Which surface of the target does this binder cover? In the model, it covers a largely basic face: a helix studded with arginine and lysine, greasy residues between them, and nearby loops that add glycine, isoleucine and a glutamate. The target is the DRBM domain-containing protein from the fungus Hydnum rufescens UP504, and the binder is a nanobody, a single antibody domain that makes contact mostly through its three loops, CDR1 to CDR3. The structures are computed, and so is every change in binding; nothing here was measured. Residues are numbered sequentially along each chain.

Target sequence: MSSSHPSVTKAGEHIRLLNKCLRRSKRELRWKEESIEVSAHQKSTRWQATAIVDGDPLGSGSGGQLKVAKDQAAREALIKLGIIEGPKCVTV
Starting binder: EVQLAESGGGLVEPGGSLRLSCAASGRILLIPLMGWGRQAPGKQRELVATITYAGSTYYVDSVKGRFTISRDNAKNTVYLQMNSLKPEDTAVYYCNAIALLEGGGIEDSWGQGTQVTVSS

Predicted complex (target, then binder):
């Protein structure tokens, strides 16, 4: 369930790593953040976040909290940038 | 935690070449980003080049086509090949690493610098 991932990866850590690496590389990070009410009766909210690097949307995430959505988006961006490994799907 | 050991600086004539190296050591799990900055006298330190763990590179415009960054992940070492050097490249060159530590955490470290002088 947990664990096979080499561990940069406690909650919030992807956002921190992304910020550091992009700041060092002088690349711009912007966030697109959206919420929607998914049940007016229960007042529940769902967050969507997109990490935008130099104008390119490189990662997205969602969750019941903005921080969770942003951490998922940051992880996806880190993988697309080659900063951390993604899931292994390579045959050689 | 992370120690960076730079080498390869020196004095060179305009048009010449130098190759800088920087080895990282310490309790490192992996290094997501390595790079080089430089600082000329009286100026702020500026980015020169970066390279990701997967090998993607970024350069400031003033060095594109002349400098090449590379890395050896097995040795935790980053290199900067500097060709067609100009007097404007004269600076102290600093190695940078953003490392993931074995005990957890992220460390952003800079080396002590190596002088590059392009003269005459």
């Amino acid at each position: 369930m947990s664990s096979s991932h080499p561990s940069v990866t406690k909650a919030g850590e992807h956002i921190r790593l992304l910020n550091k690496c992009l700041r060092r590389s002088k690349r711009e990070l912007r966030w697109k953040e959206e919420s929607i009410e998914v049940s007016a009766h229960q007042k529940s909210t769902r967050w969507q976040a997109t990490a935008i690097v130099d104008g390119d949307p490189l990662g997205s995430g969602s969750g019941g909290q903005l921080k969770v959505a942003k951490d998922q988006a940051a992880r996806e961006a880190l993988i697309k940038l080659g900063i951390i490994e993604g899931p292994k799907c390579v045959t050689v | 935690e992370v120690q960076l050991a730079e080498s390869g600086g020196g004095l060179v004539e305009p048009g010449g070449s130098l190759r800088l190296s920087c080895a990282a050591s310490g309790r490192i799990l992996l290094i997501p980003l390595m790079g080089w900055g430089r600082q000329a006298p009286g100026k702020q330190r500026e980015l020169v080049a970066t390279i990701t763990y997967a090998g993607s590179t970024y350069y400031v415009d003033s060095v594109k086509g002349r400098f090449t960054i590379s890395r050896d992940n097995a040795k935790n070492t980053v290199y900067l090949q500097m060709n067609s050097l100009k007097p404007e490249d004269t600076a102290v060159y600093y190695c940078n690493a953003i490392a993931l530590l074995e005990g957890g955490g992220i460390e952003d470290s800079w080396g002590q610098g190596t002088q590059v002088t392009v003269s005459s």

How does the starting binder sit there? CDR3 does much of the work on the target's helix: Ile98, Leu100 and Ile106 lie against its greasy and basic side chains, while Asp108 forms a salt bridge with target Arg24. CDR1 adds Pro32, against target Leu17 and Ile83, and Leu33, against Cys21 and Arg24. CDR2 reaches the loop around target Gly82. Each step below mutates the incumbent, the best design so far.

Would D108P, near the end of CDR3, be considered an affinity-maturing change? No, it is predicted to erode affinity severely, and the incumbent stays. Asp108 pairs its negative charge with target Arg24. Proline has no charge to offer, which probably matters here, and the model finds no reliable placement for the new side chain.

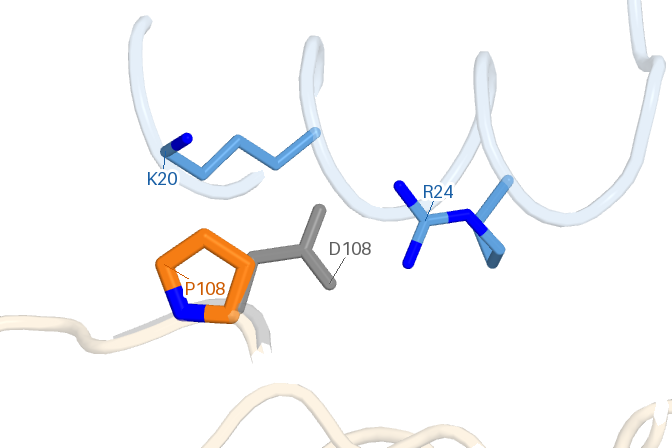
D108P, laid onto the earlier design's pose, with the old side chain gray, the new one orange, and target Lys20 and Arg24 blue. Here and below, any dashes link polar atoms that lie close in one sampled model; only those that persist from model to model count as bonds in the text.

If T52H/A54Y, both in CDR2, were the only difference from the incumbent, would binding remain the same? No, it would be expected to decrease sharply, so the pair is dropped. Thr52 rests on target Ile83, and Ala54 sits against Gly82 with a backbone-to-backbone hydrogen bond. Both replacements are much bulkier, perhaps too bulky for this spot, and neither is placed with confidence. The two mutations can't be judged separately.

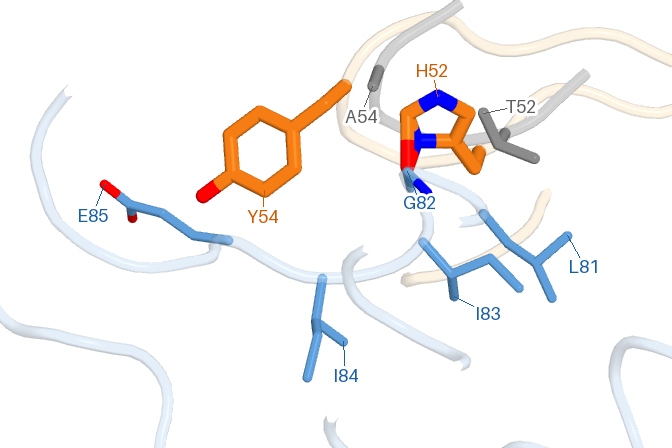
T52H/A54Y beside target Leu81, Gly82, Ile83, Ile84 and Glu85.

Can the T57A variant, changed at the far end of CDR2, out-bind the incumbent? Yes, the prediction says it can, and it becomes the new incumbent. Neither Thr57 nor Ala57 holds a steady contact with the target, so the contacts don't explain the gain.

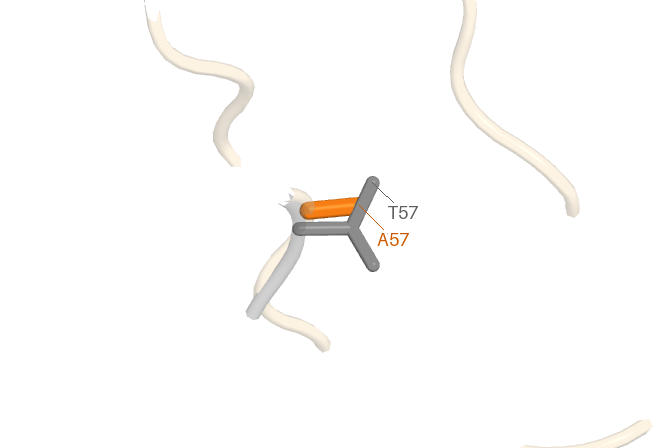
T57A, with no target residue close enough to be drawn.

With L33Y/I106P, one mutation in CDR1 and one in CDR3, is binding to the target tightened or loosened? Loosened, and by a wide margin, in the prediction; the incumbent holds. Leu33 lies on target Cys21 and Arg24, and Ile106 on Arg16, Leu17 and Lys20. Neither new side chain has a trustworthy position. Two greasy contacts are disturbed at once, a plausible cause, but the step can't say which matters more.

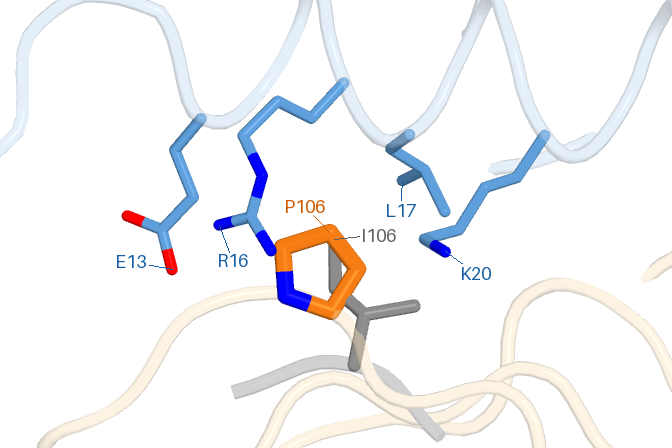
I106P, one of this step's two mutations, near target Glu13, Arg16, Leu17 and Lys20.

What happens to binding if we go with Y58R, just past CDR2's tip? It improves, according to the prediction, and Arg58 is carried forward. Tyr58 only grazes target Ser25, whereas Arg58 lies along target Arg27. Two positive charges side by side would normally be unfavorable, so the contact alone doesn't account for the gain; the longer side chain's reach may help.

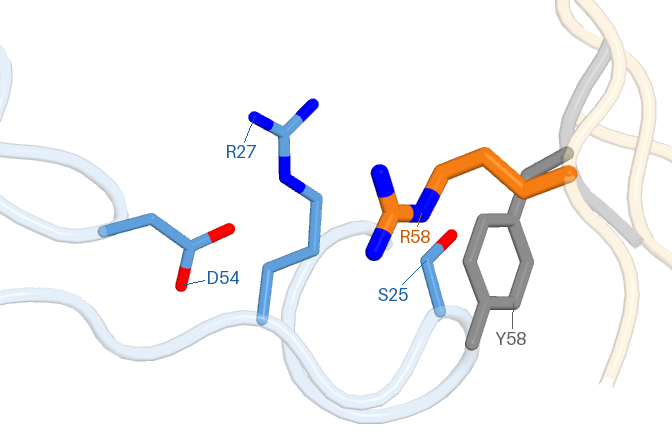
Y58R near target Ser25, Arg27 and Asp54.

Would L29F, in CDR1, be considered an affinity-maturing change? No, it is predicted to erode affinity, and Leu29 is kept. Leu29 has no steady contact, while Phe29 settles against target His5. An added contact that comes with weaker predicted binding is a puzzle the contacts leave open.

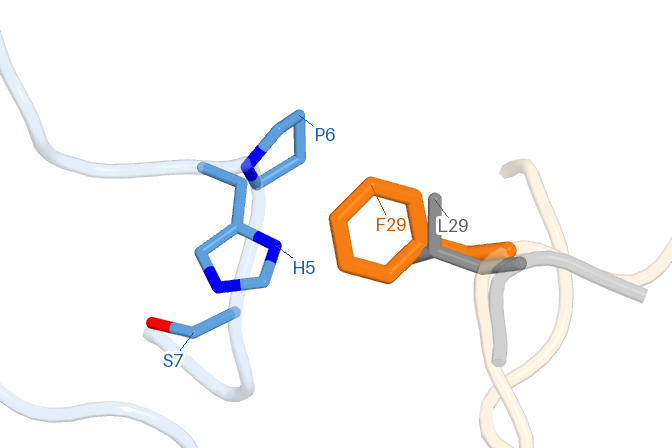
L29F near target His5, Pro6 and Ser7.

If T52G/S56T, again in CDR2, were the only difference from the incumbent, would binding remain the same? No, a steep decrease is predicted, and the incumbent stays. Thr52's side chain now hydrogen-bonds to the backbone of target Gly82 and rests on Ile83; Ser56 merely brushes Leu81. Glycine has no side chain to do Thr52's job, a likely contributor, though S56T came along too and neither residue is confidently placed.

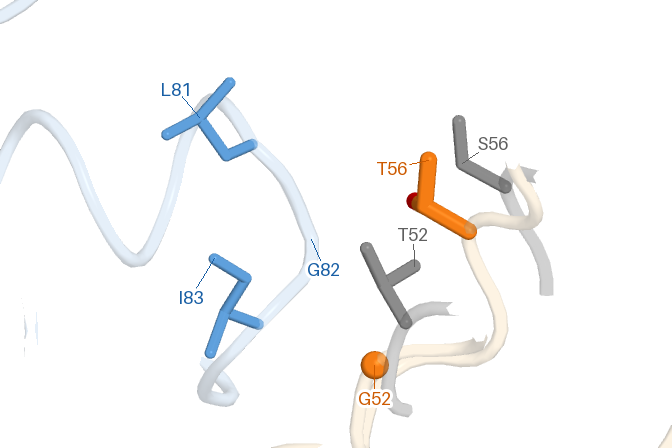
T52G/S56T near target Leu81, Gly82 and Ile83.

Can the L33F variant, in CDR1, out-bind the incumbent? No, it is predicted to fall far short and is set aside. Phe33 still touches target Cys21 and Arg24, just as Leu33 does. What disappears is next door: framework residue Leu47 loses its contacts with target Ser25 and Lys26. Perhaps the larger ring disturbs its surroundings.

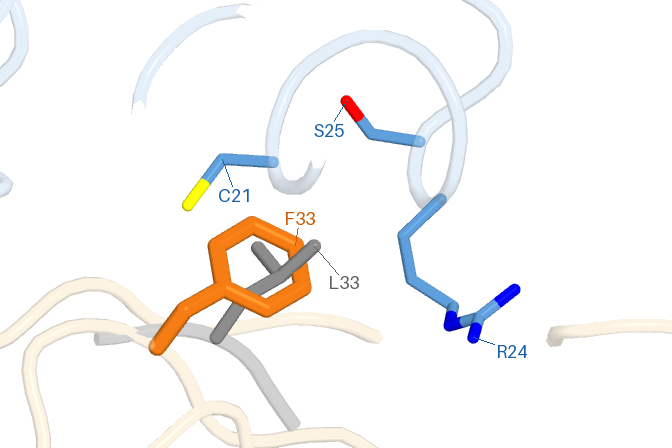
L33F against target Cys21, Arg24 and Ser25.

With P32N, also in CDR1, is binding to the target tightened or loosened? Loosened, and badly, by the model's reckoning; Pro32 remains. Proline lies on target Leu17 and Ile83, both greasy. Asparagine is polar and probably a poorer match for them, and its position is uncertain.

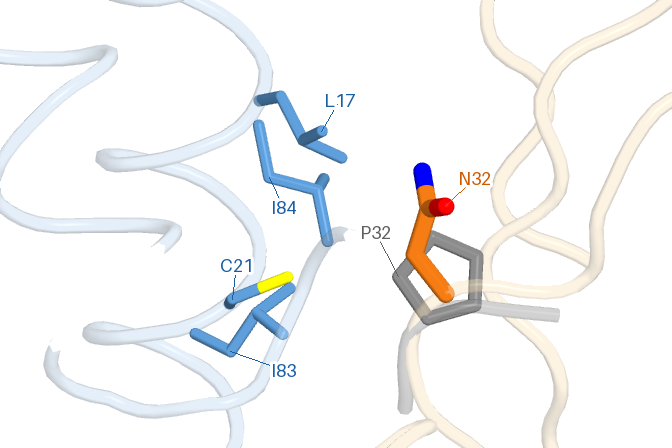
P32N near target Leu17, Cys21, Ile83 and Ile84.

What happens to binding if we go with T50K/R58Y, which adds a lysine in CDR2 and returns position 58 to its original tyrosine? Binding is predicted to get much weaker, so neither is kept. Thr50 hydrogen-bonds to target Ser25, and Arg58 lies on Arg27. Lysine brings a positive charge to a spot flanked by target Arg24 and Lys26, which may hurt, but the loss can't be divided between the two mutations, and neither side chain is reliably placed.

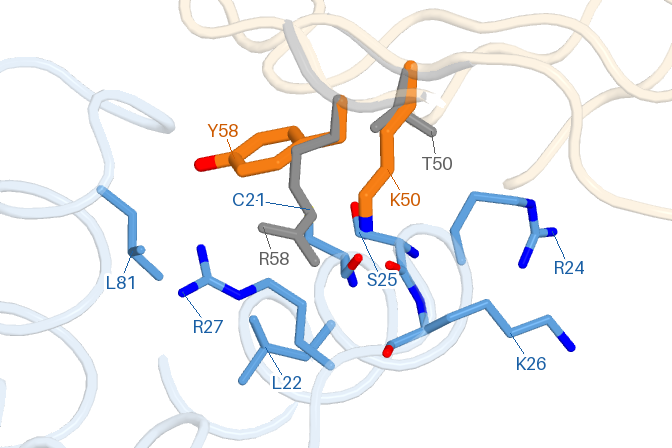
T50K/R58Y, laid onto the earlier design's pose, near target Cys21, Leu22, Arg24, Ser25, Lys26, Arg27 and Leu81.

Would Y53D, in CDR2, be considered an affinity-maturing change? No, it is predicted to erode affinity drastically, and Tyr53 stays. The tyrosine rests on target Glu85; Asp53 gives that up for faint touches on Gly82 and Ile83. Placing a negative charge near a negatively charged glutamate is a likely reason.

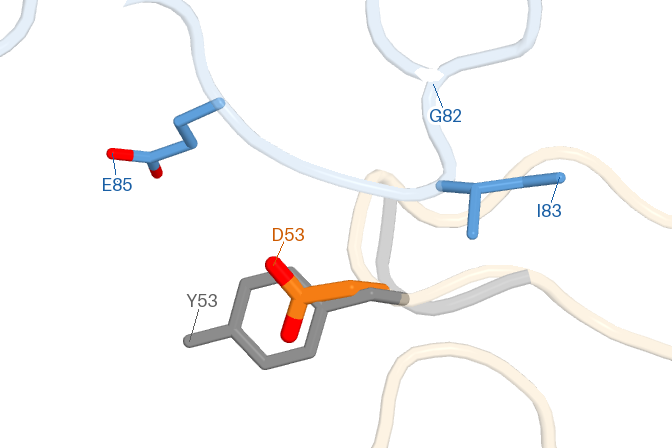
Y53D near target Gly82, Ile83 and Glu85.

If L100F, in the middle of CDR3, were the only difference from the incumbent, would binding remain the same? No, it would be expected to decrease heavily, and the incumbent is unchanged. Leu100 sits on target Leu17; Phe100 leaves it and lies on Pro6 instead. Both side chains are greasy, so size is the likelier problem.

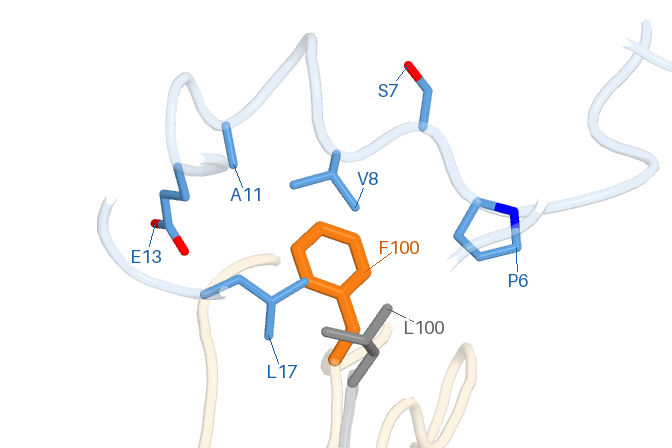
L100F near target Pro6, Ser7, Val8, Ala11, Glu13 and Leu17.

Can the I106N variant, in CDR3, out-bind the incumbent? No, it is predicted to fall well short, and Ile106 is retained. Asn106 gains a hydrogen bond to target Lys20 and keeps touching it, but contact with Arg16 and Leu17 is gone, as is Leu47's contact with Ser25. One new polar bond apparently doesn't repay the lost greasy packing.

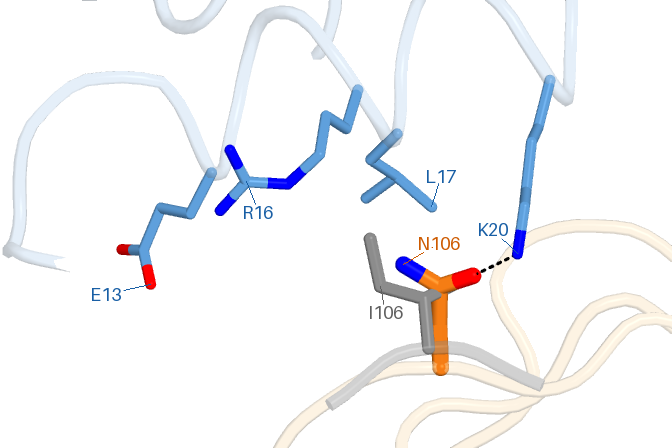
I106N near target Glu13, Arg16, Leu17 and Lys20.

With L33G, is binding to the target tightened or loosened? Loosened, again by a large predicted margin, and Leu33 survives. Glycine has no side chain to cover target Cys21 and Arg24 as leucine does, which probably explains the loss, though the variant's own pose is unreliable.

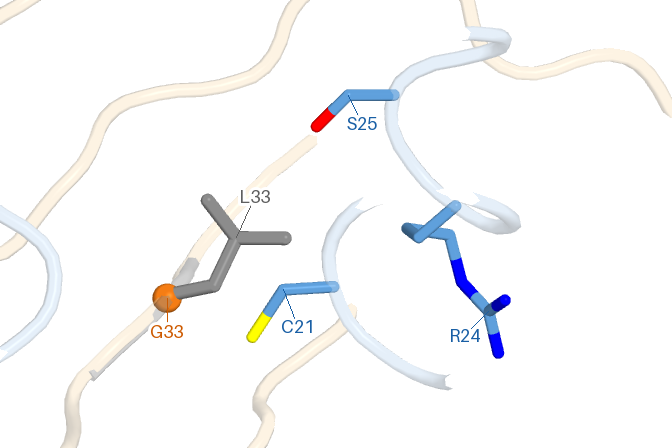
L33G, laid onto the earlier design's pose, near target Cys21, Arg24 and Ser25.

What happens to binding if we go with P32T? Binding is predicted to get weaker, though not as dramatically as with asparagine at the same position, and Pro32 stays. Thr32 keeps both target contacts, Leu17 and Ile83, and the binder's Leu30 even gains one with Ile84. The contacts don't explain the loss.

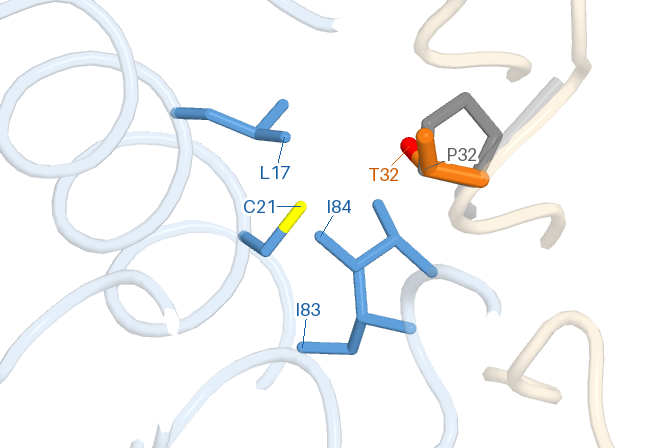
P32T near target Leu17, Cys21, Ile83 and Ile84.

Would L29F/L30S, neighbors in CDR1, be considered an affinity-maturing change? Yes, the pair is predicted to mature affinity, and it joins the incumbent. Phe29 lies on target His5, as it did when tried alone and predicted to weaken binding. Position 30 has no steady contact before or after. The benefit therefore seems to depend on having serine there, perhaps because it is smaller and more polar, but L30S was never tried by itself.

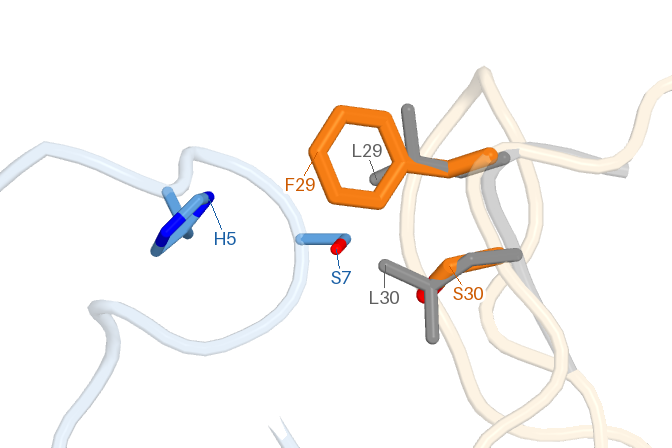
L29F/L30S near target His5 and Ser7.

If L33I/G105P, in CDR1 and CDR3, were the only difference from the incumbent, would binding remain the same? No, a severe decrease is predicted, and both are rejected. Ile33 keeps target Cys21 but loses Arg24, which Leu47 picks up instead; residue 105 loses a light touch on Ser7. Isoleucine's different shape may fit less well, but G105P could be equally to blame.

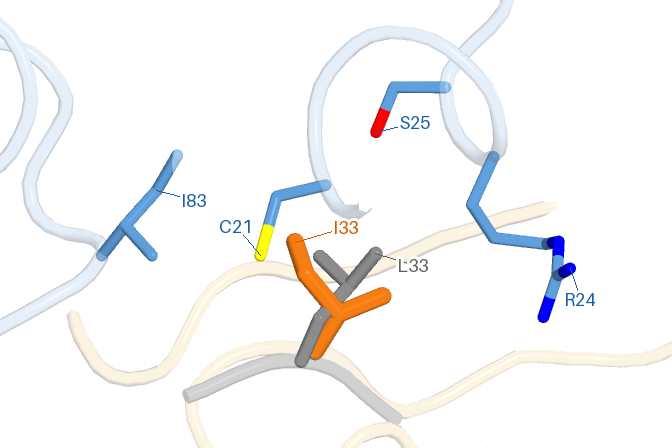
L33I, one of this step's two mutations, near target Cys21, Arg24, Ser25 and Ile83.

Can the G103R variant, in CDR3, out-bind the incumbent? No, it is predicted to tie, so the incumbent stays. Neither glycine nor arginine makes a steady contact with the target here, which fits the lack of change.

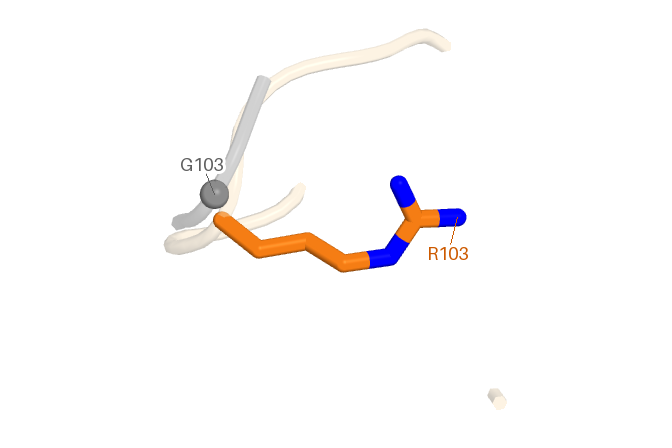
G103R, with no target residue close enough to be drawn.

Which design comes out best? It is the incumbent carrying L29F, L30S, T57A and Y58R, predicted to bind far better than the start.

Best design: EVQLAESGGGLVEPGGSLRLSCAASGRIFSIPLMGWGRQAPGKQRELVATITYAGSARYVDSVKGRFTISRDNAKNTVYLQMNSLKPEDTAVYYCNAIALLEGGGIEDSWGQGTQVTVSS

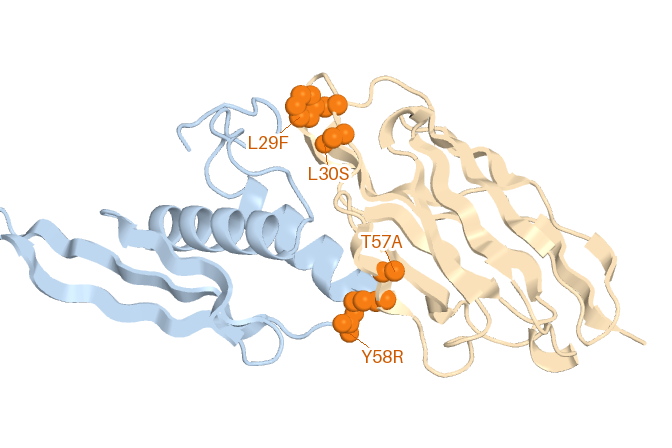
The whole final complex, with the target pale blue, the binder pale orange, and the side chains that differ from the start as orange spheres.

So what does this target want from a binder? The predictions favor a compact greasy core: Leu33 on target Cys21 and Arg24, Leu100 on Leu17, and Ile106 across Arg16, Leu17 and Lys20. At position 33, phenylalanine and glycine each cost a great deal alone; tyrosine and isoleucine failed only in company. At 106, asparagine did poorly alone and proline in a pair. Pro32 suits Leu17 and Ile83 better than asparagine or threonine.

Around that core, the predictions favor a negative charge at 108 to meet target Arg24, and tyrosine rather than aspartate at 53, beside Glu85. Keeping Thr50, Thr52 and Ala54 looks prudent, although their replacements were tested only in pairs. Arg58 is favored over tyrosine despite its positive neighbor, so like charges nearby aren't an automatic veto. Away from steady contact, Ala57 helps for reasons unseen, position 103 tolerates arginine, and Phe29 is favored only alongside Ser30. Above all, avoid oversized or polar replacements in the greasy core, and don't assume that keeping a contact keeps the predicted binding.